Designing a nanobody against the DUF2087 domain-containing protein from Proteinivorax

Target sequence: MNEIFETTQAQQEKIIKNYFEENEKLKLKQMPAKQKRKAVILKRIAEEFNPDSKYTEKEVNDLIENIYPDYVTIRRYLIEFGFMERTKDGSKYWIKR

Starting nanobody, numbered sequentially along the chain: QVKLEESGGGSVQTGGSLRLTCAASGRTFIIAIMGWFRQAPGKEREFVSGIDLEDGRTGYADSVKGRFTISRDNAKNTVDLQMNSLKPEDTAIYYCAAISLISLLLGRGYYDYWGQGTQVTVSS

Backbone model:
């Protein structure tokens, strides 16, 4: 039953290819409208963070801004979708294991 | 966080019907799949039915196929399970459960969120 709901790795790679530029730097062309596609994009962006590091909000903003100009939306989504966590006061961010 | 609350449980005779509702609250936009599990006394929890909240695809355990129908109302953040032609074997605690988008993409194979359960009792 759970197989009917899976998003395969091949499907994820197709979404990544369609939404990111094909070059040495990771650049997101546009934000997807569908939630599953958003989650795929966010997963890929989260991979750019070191899971052993803690970041300030500015460091997170600067990293995301290199990928997509609306870094506030991406930063908020990374928290809301569960890819990252932060302190209550927003002083530190990190990848959720 | 996401909270799941079941309602609609109760007692019916064989051949009867019940409708269960699961209401999701909190950060519901992160939920990809909602569904139902059940656990009879002395048995392991088993999958009953699920629905993909984005595209509406449904799945059913073989034991309930044709008798149970799952449906969604995304505006209300609810999922219903219509249970028809009930049998004593359907007696169980029914749990609402949900898979987040991140868990679905990571292929974790488990449901992140669970309700407290609602008793369904089908008498002979």
């Amino acid at each position: 039953m759970n197989e009917i709901f899976e998003t395969t790795q091949a499907q994820q790679e197709k979404i990544i290819k369609n939404y990111f530029e094909e070059n040495e730097k990771l650049k997101l062309k546009q934000m997807p409208a569908k939630q599953k596609r958003k989650a795929v994009i966010l997963k890929r962006i989260a991979e750019e963070f070191n899971p052993d590091s803690k970041y300030t909000e500015k460091e997170v903003n600067d990293l995301i801004e290199n990928i997509y100009p609306d870094y506030v939306t991406i930063r908020r989504y990374l928290i809301e979708f569960g890819f990252m966590e932060r302190t209550k006061d927003g002083s530190k961010y990190w990848i959720k294991r | 966080q996401v909270k799941l609350e079941e309602s609609g449980g109760g007692s019916v005779q064989t051949g009867g019907s019940l409708r269960l509702t699961c209401a999701a609250s909190g950060r519901t936009f992160i939920i990809a799949i909602m569904g139902w599990f059940r656990q009879a006394p002395g048995k392991e929890r088993e999958f009953v039915s699920g629905i993909d909240l984005e595209d509406g695809r449904t799945g059913y355990a073989d034991s309930v196929k044709g008798r149970f129908t799952i449906s969604r109302d995304n505006a209300k953040n609810t999922v219903d399970l219509q249970m028809n032609s009930l049998k004593p074997e359907d007696t169980a605690i029914y749990y609402c459960a949900a898979i987040s988008l991140i868990s679905l993409l990571l292929g974790r194979g488990y449901y992140d969120y669970w309700g407290q359960g609602t008793q369904v009792t089908v008498s002979s």

All structures and outcomes here are computed predictions, and no binding was measured.

1. G50R/Y111L moves predicted binding downward from the starting design, our first baseline. In the binder's CDR2, R50 reaches target I4, but nearby D52 loses its contact with target F5, and R57 its hydrogen bond to the target's I4 backbone. In CDR3, L111 gives up the tyrosine's hydrogen bond to target N2. Either mutation could be responsible.

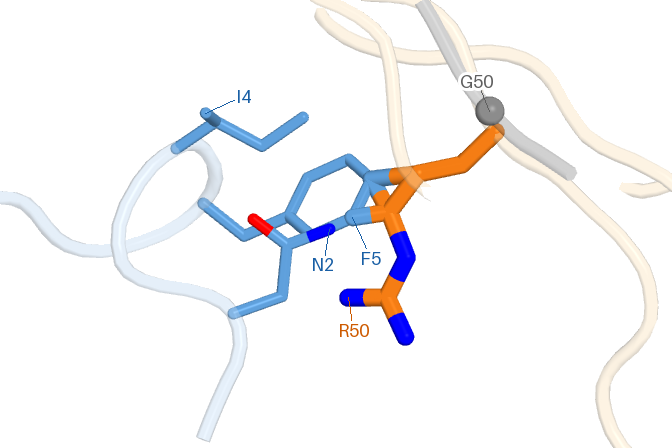
G50R with target N2, I4 and F5, showing the old side chain in gray, the new one in orange and target residues in blue. These views use one predicted model apiece and draw its polar contacts as dashes; a bond that most other predictions lack is treated as absent in the text.

2. I102M is likely a wash for predicted binding, so the baseline stays. At this CDR3 position, methionine rests against target G82 and F83 just as isoleucine does, suggesting that the patch accepts either hydrophobic shape.

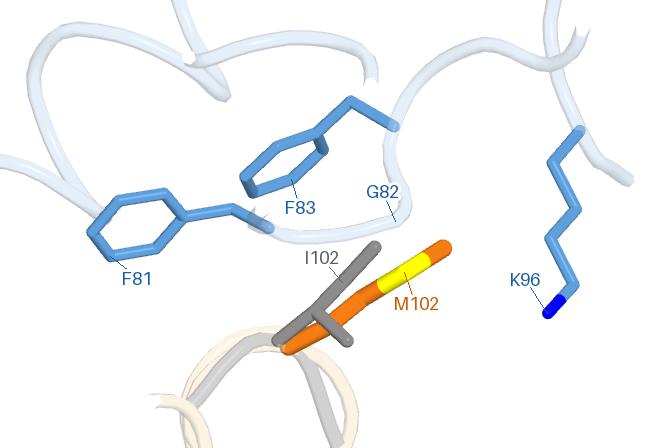
I102M with target F81, G82 and F83.

3. L105Q/L106D on the target: probable severe impairment of modelled binding. In the baseline's CDR3, L105 lies against target T7, Q12, A39 and V40, and L106 against target K43. The mutant cannot be placed reliably on the target. Polar side chains plausibly remove a hydrophobic anchor, though the two effects cannot be separated.

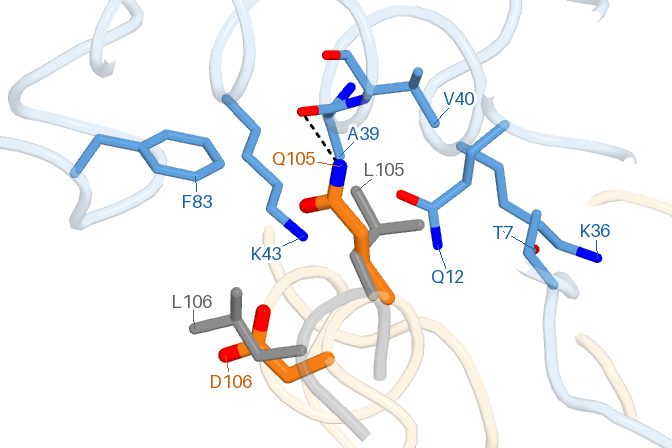
L105Q/L106D with target T7, Q12, A39, V40 and K43.

4. D52E/I99L/Y110K moves predicted binding upward and becomes the baseline. The binder shifts, and its longer E52 keeps the salt bridge to target K36 while touching target I4 instead of F5. In CDR3, L99 now meets target F5, where isoleucine had no stable contact; position 110 has none before or after. Binder I33 moves from target F5 to M1, and binder R57 switches its hydrogen bond from the target's I4 backbone to T7. Leucine suits an aromatic neighbour, but no single mutation can take the credit.

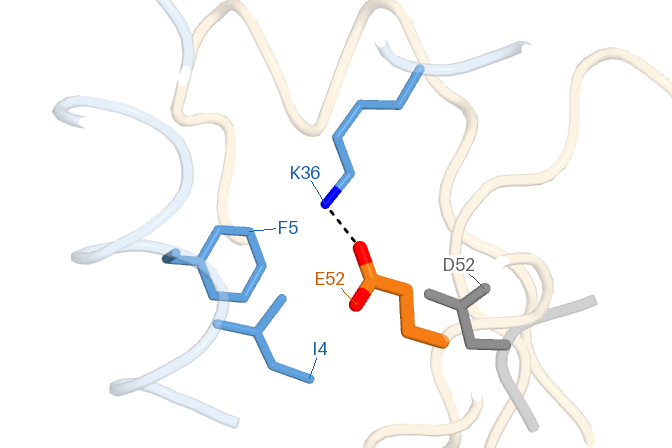
D52E with target I4, F5 and K36.

5. S100L is likely an improvement in predicted binding and is carried forward. Neither side chain at this CDR3 position holds a contact with the target, but I30 in CDR1 gains one with target F81. The effect may be indirect, through the way the loops sit.

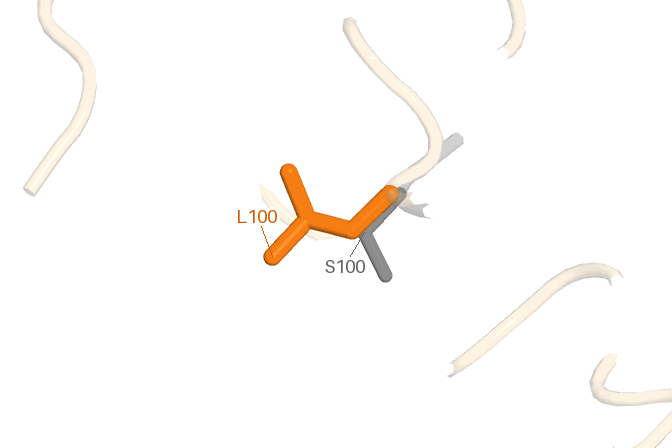
S100L, with no target residue close enough to be drawn.

6. E54L/R108M on the target: probable large loss of predicted binding. Baseline E54, in CDR2, lies along target K34 and Q35 and hydrogen-bonds to the backbone of Q35 and K36, whereas binder R108 only grazes target F5. The mutant has no dependable bound arrangement. A leucine side chain cannot accept hydrogen bonds, making E54L the likelier cause.

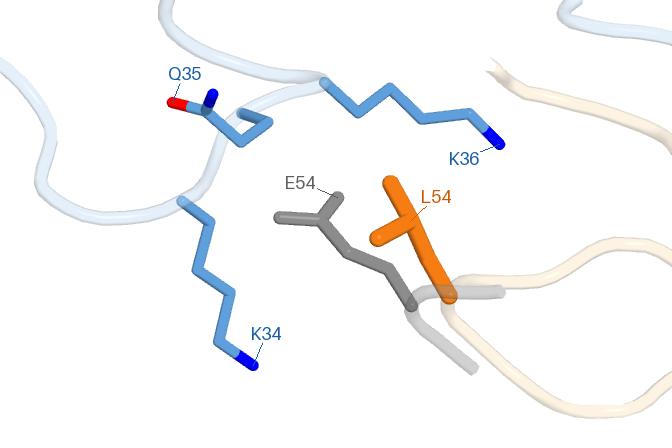
E54L with target K34, Q35 and K36.

7. For M34I/L53V, the direction of predicted binding is upward, and both mutations join the baseline. Neither position, in CDR1 and CDR2 respectively, engages the target steadily before or after. Elsewhere, binder R27 gains contact with target E80, and binder D55 forms a salt bridge with target K34. The β-branched side chains may help to position the loops.

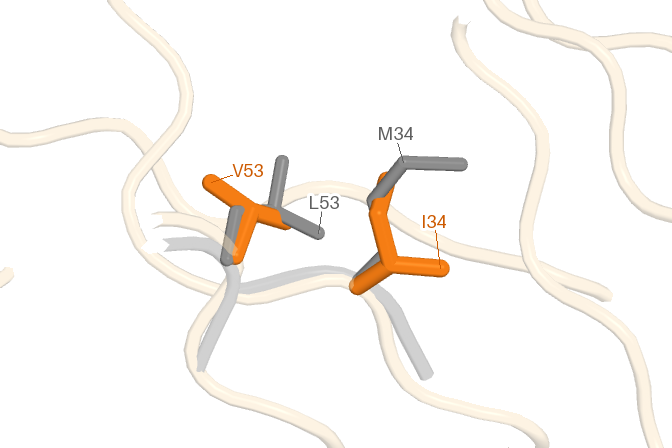
M34I/L53V, with no target residue near enough to show.

8. I51L/L105Y/G107T is likely a major setback for modelled binding. Binder Y105 still meets target Q12, A39, V40 and K43 and adds T8, but the leucine's backbone hydrogen bonds with target Q9 and Q12 disappear. Binder R27 also leaves target E80. The bulky ring may displace CDR3, although L51 and T107, which make no lasting target contact, could also distort the loops.

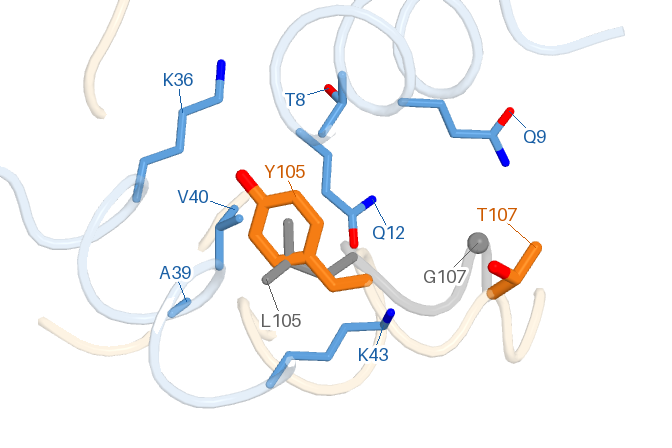
L105Y/G107T with target T8, Q9, Q12, A39, V40 and K43.

9. D55E/S103N on the target: probable improvement in computed binding, and a new baseline. Binder E55 keeps the salt bridge to target K36 but drops the one to K34, while N103 in CDR3 just brushes target F5. Binder F29 gains contact with target Q35, and R27 loses target E80. These mixed changes do not clearly explain the gain.

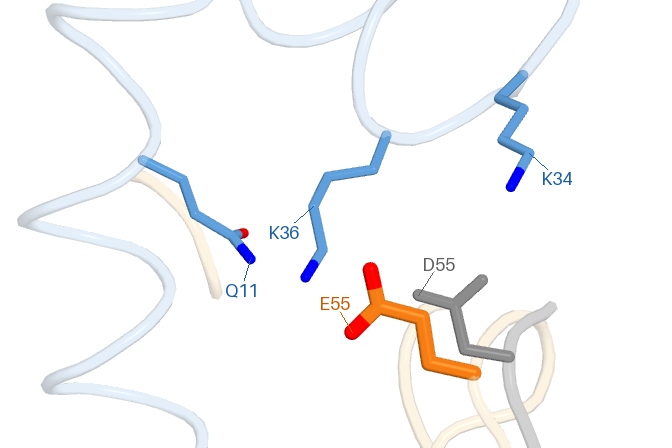
D55E with target Q11, K34 and K36.

10. F29H/R57G moves predicted binding in no clear direction and is not kept. In CDR1, H29 retains phenylalanine's contacts with target Q35 and F81 and hydrogen-bonds to target E80. In CDR2, glycine gives up arginine's close contact with target I4 and hydrogen bond to T7, but also removes a positive charge beside target K36. Gains and losses may cancel.

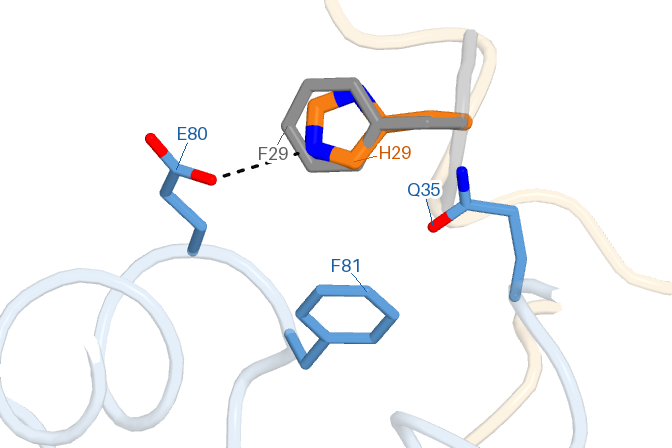
F29H with target Q35, E80 and F81.

11. I30R/I33V/L101M is likely a large setback for predicted binding. Baseline L101, in CDR3, nestles among target Q35, K36, A39 and F81; methionine keeps only Q35 and A39. Binder R30 also loses the isoleucine's contact with target F81, and V33 trades target M1 for F5 as the binder shifts. Losing hydrophobic cover on F81 is a plausible cause.

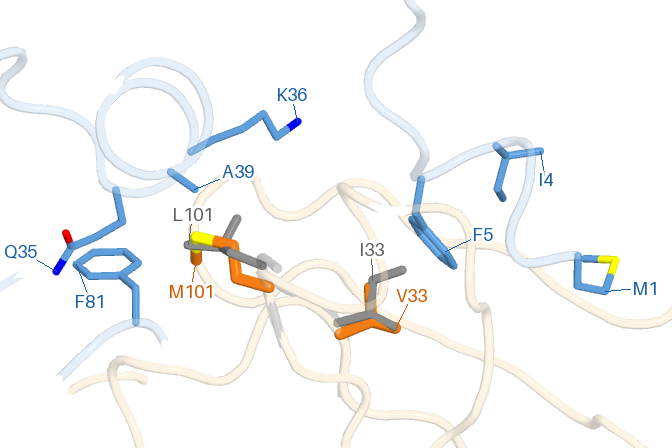
L101M and I33V with target M1, F5, Q35, K36, A39 and F81.

12. I33S/G109M on the target: probable impairment of computed binding. In CDR1, S33 touches target F5 instead of M1, and in CDR3, M109 reaches target E3. The binder repositions, breaking its E52 salt bridge to target K36 and its R57 hydrogen bond to target T7. The new contacts apparently fail to repay those losses.

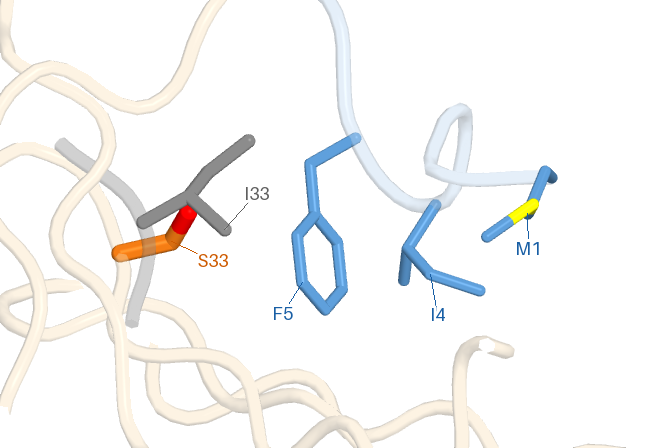
I33S with target M1, I4 and F5.

13. F29W/R57S leaves predicted binding about level, and the baseline stands. Like histidine, binder W29 lies against target Q35 and F81 and hydrogen-bonds to E80. Binder S57 still touches target I4, shedding both the bond to T7 and the like charge near K36. Together with mutant 10, this suggests that position 29 accepts various aromatic rings and that R57 is replaceable.

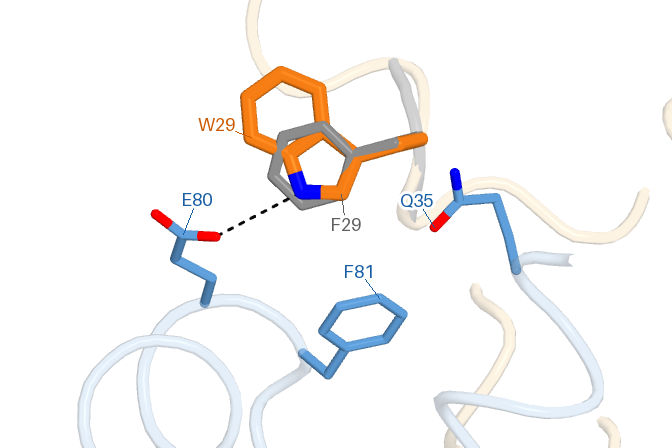
F29W with target Q35, E80 and F81.

14. T58W/G59I/L101V is likely a severe setback for modelled binding. The binder's shorter V101 retains target Q35 but loses K36, A39 and F81. In CDR2, I59 gains contact with target M1 and F5, while W58 only skims the target. The binder shifts, and its E55 loses the salt bridge to target K36. As in mutant 11, replacing L101 is suspect, though added CDR2 bulk may contribute.

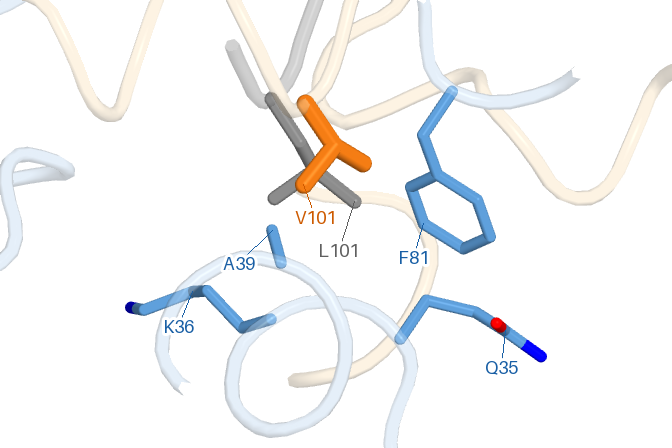
L101V with target Q35, K36, A39 and F81.

15. L106D/G109V on the target: probable impairment of predicted binding. Binder D106 forms a salt bridge with target K43, and V109 has no stable contact. An exposed ion pair pays a cost for shedding water, so it may be worth less than leucine lying along the lysine's hydrocarbon stem. Losing G109's flexibility is another possible cause, shared with mutant 12.

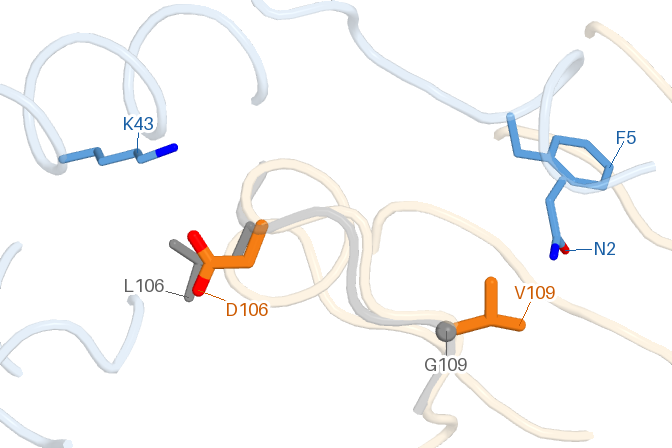
L106D/G109V with target N2, F5 and K43.

16. F29H/R57N/L99E sends predicted binding downward. Binder H29 makes the same contacts as in mutant 10, N57 only grazes target F5, and E99 loses the leucine's contact with that ring as the binder shifts. Because earlier changes at 29 and 57 are tolerated, putting a charge at hydrophobic position 99 is the likeliest cause.

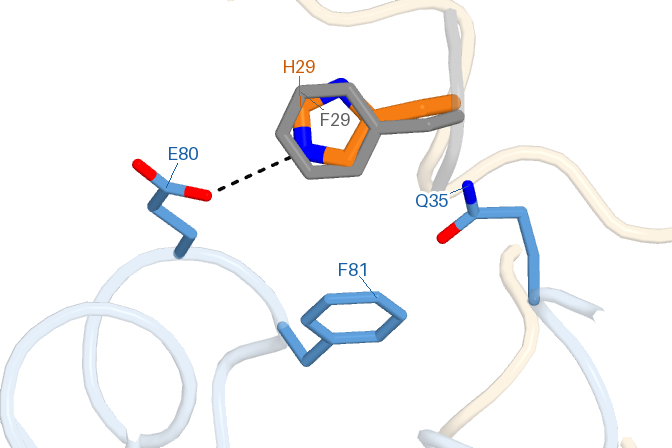
F29H with target Q35, E80 and F81.

The best design is mutant 9, which carries M34I/D52E/L53V/D55E/I99L/S100L/S103N/Y110K. It is predicted to bind far better than the start, with a confidently modelled interface.

Final sequence: QVKLEESGGGSVQTGGSLRLTCAASGRTFIIAIIGWFRQAPGKEREFVSGIEVEEGRTGYADSVKGRFTISRDNAKNTVDLQMNSLKPEDTAIYYCAALLLINLLLGRGKYDYWGQGTQVTVSS

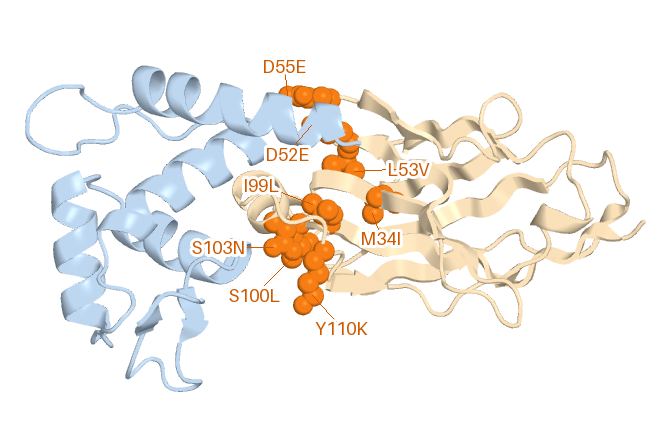
The final complex, with the target in pale blue, the binder in pale orange and side chains that differ from the start as orange spheres.

The predictions favor a hydrophobic CDR3 beside an acidic CDR2. In CDR3, L99 and L104 cover target F5, L101 fits among target Q35, K36, A39 and F81, and L105 and L106 span target Q12, A39, V40 and K43. Position 102 takes isoleucine or methionine against target F83. In CDR2, E52 and E55 pair with target K36, while E54 hydrogen-bonds to the adjoining target backbone. CDR1 meets target F81 with an aromatic ring at 29 and an aliphatic side chain at 30. Positions without steady target contact also matter, as S100L shows.

The predictions disfavor mutants that reshape L101 or L105, place an acid at 99 or 106, remove the acid at 54, or replace I33 or G109. Each of those changes comes with other mutations, so its individual cost remains an inference.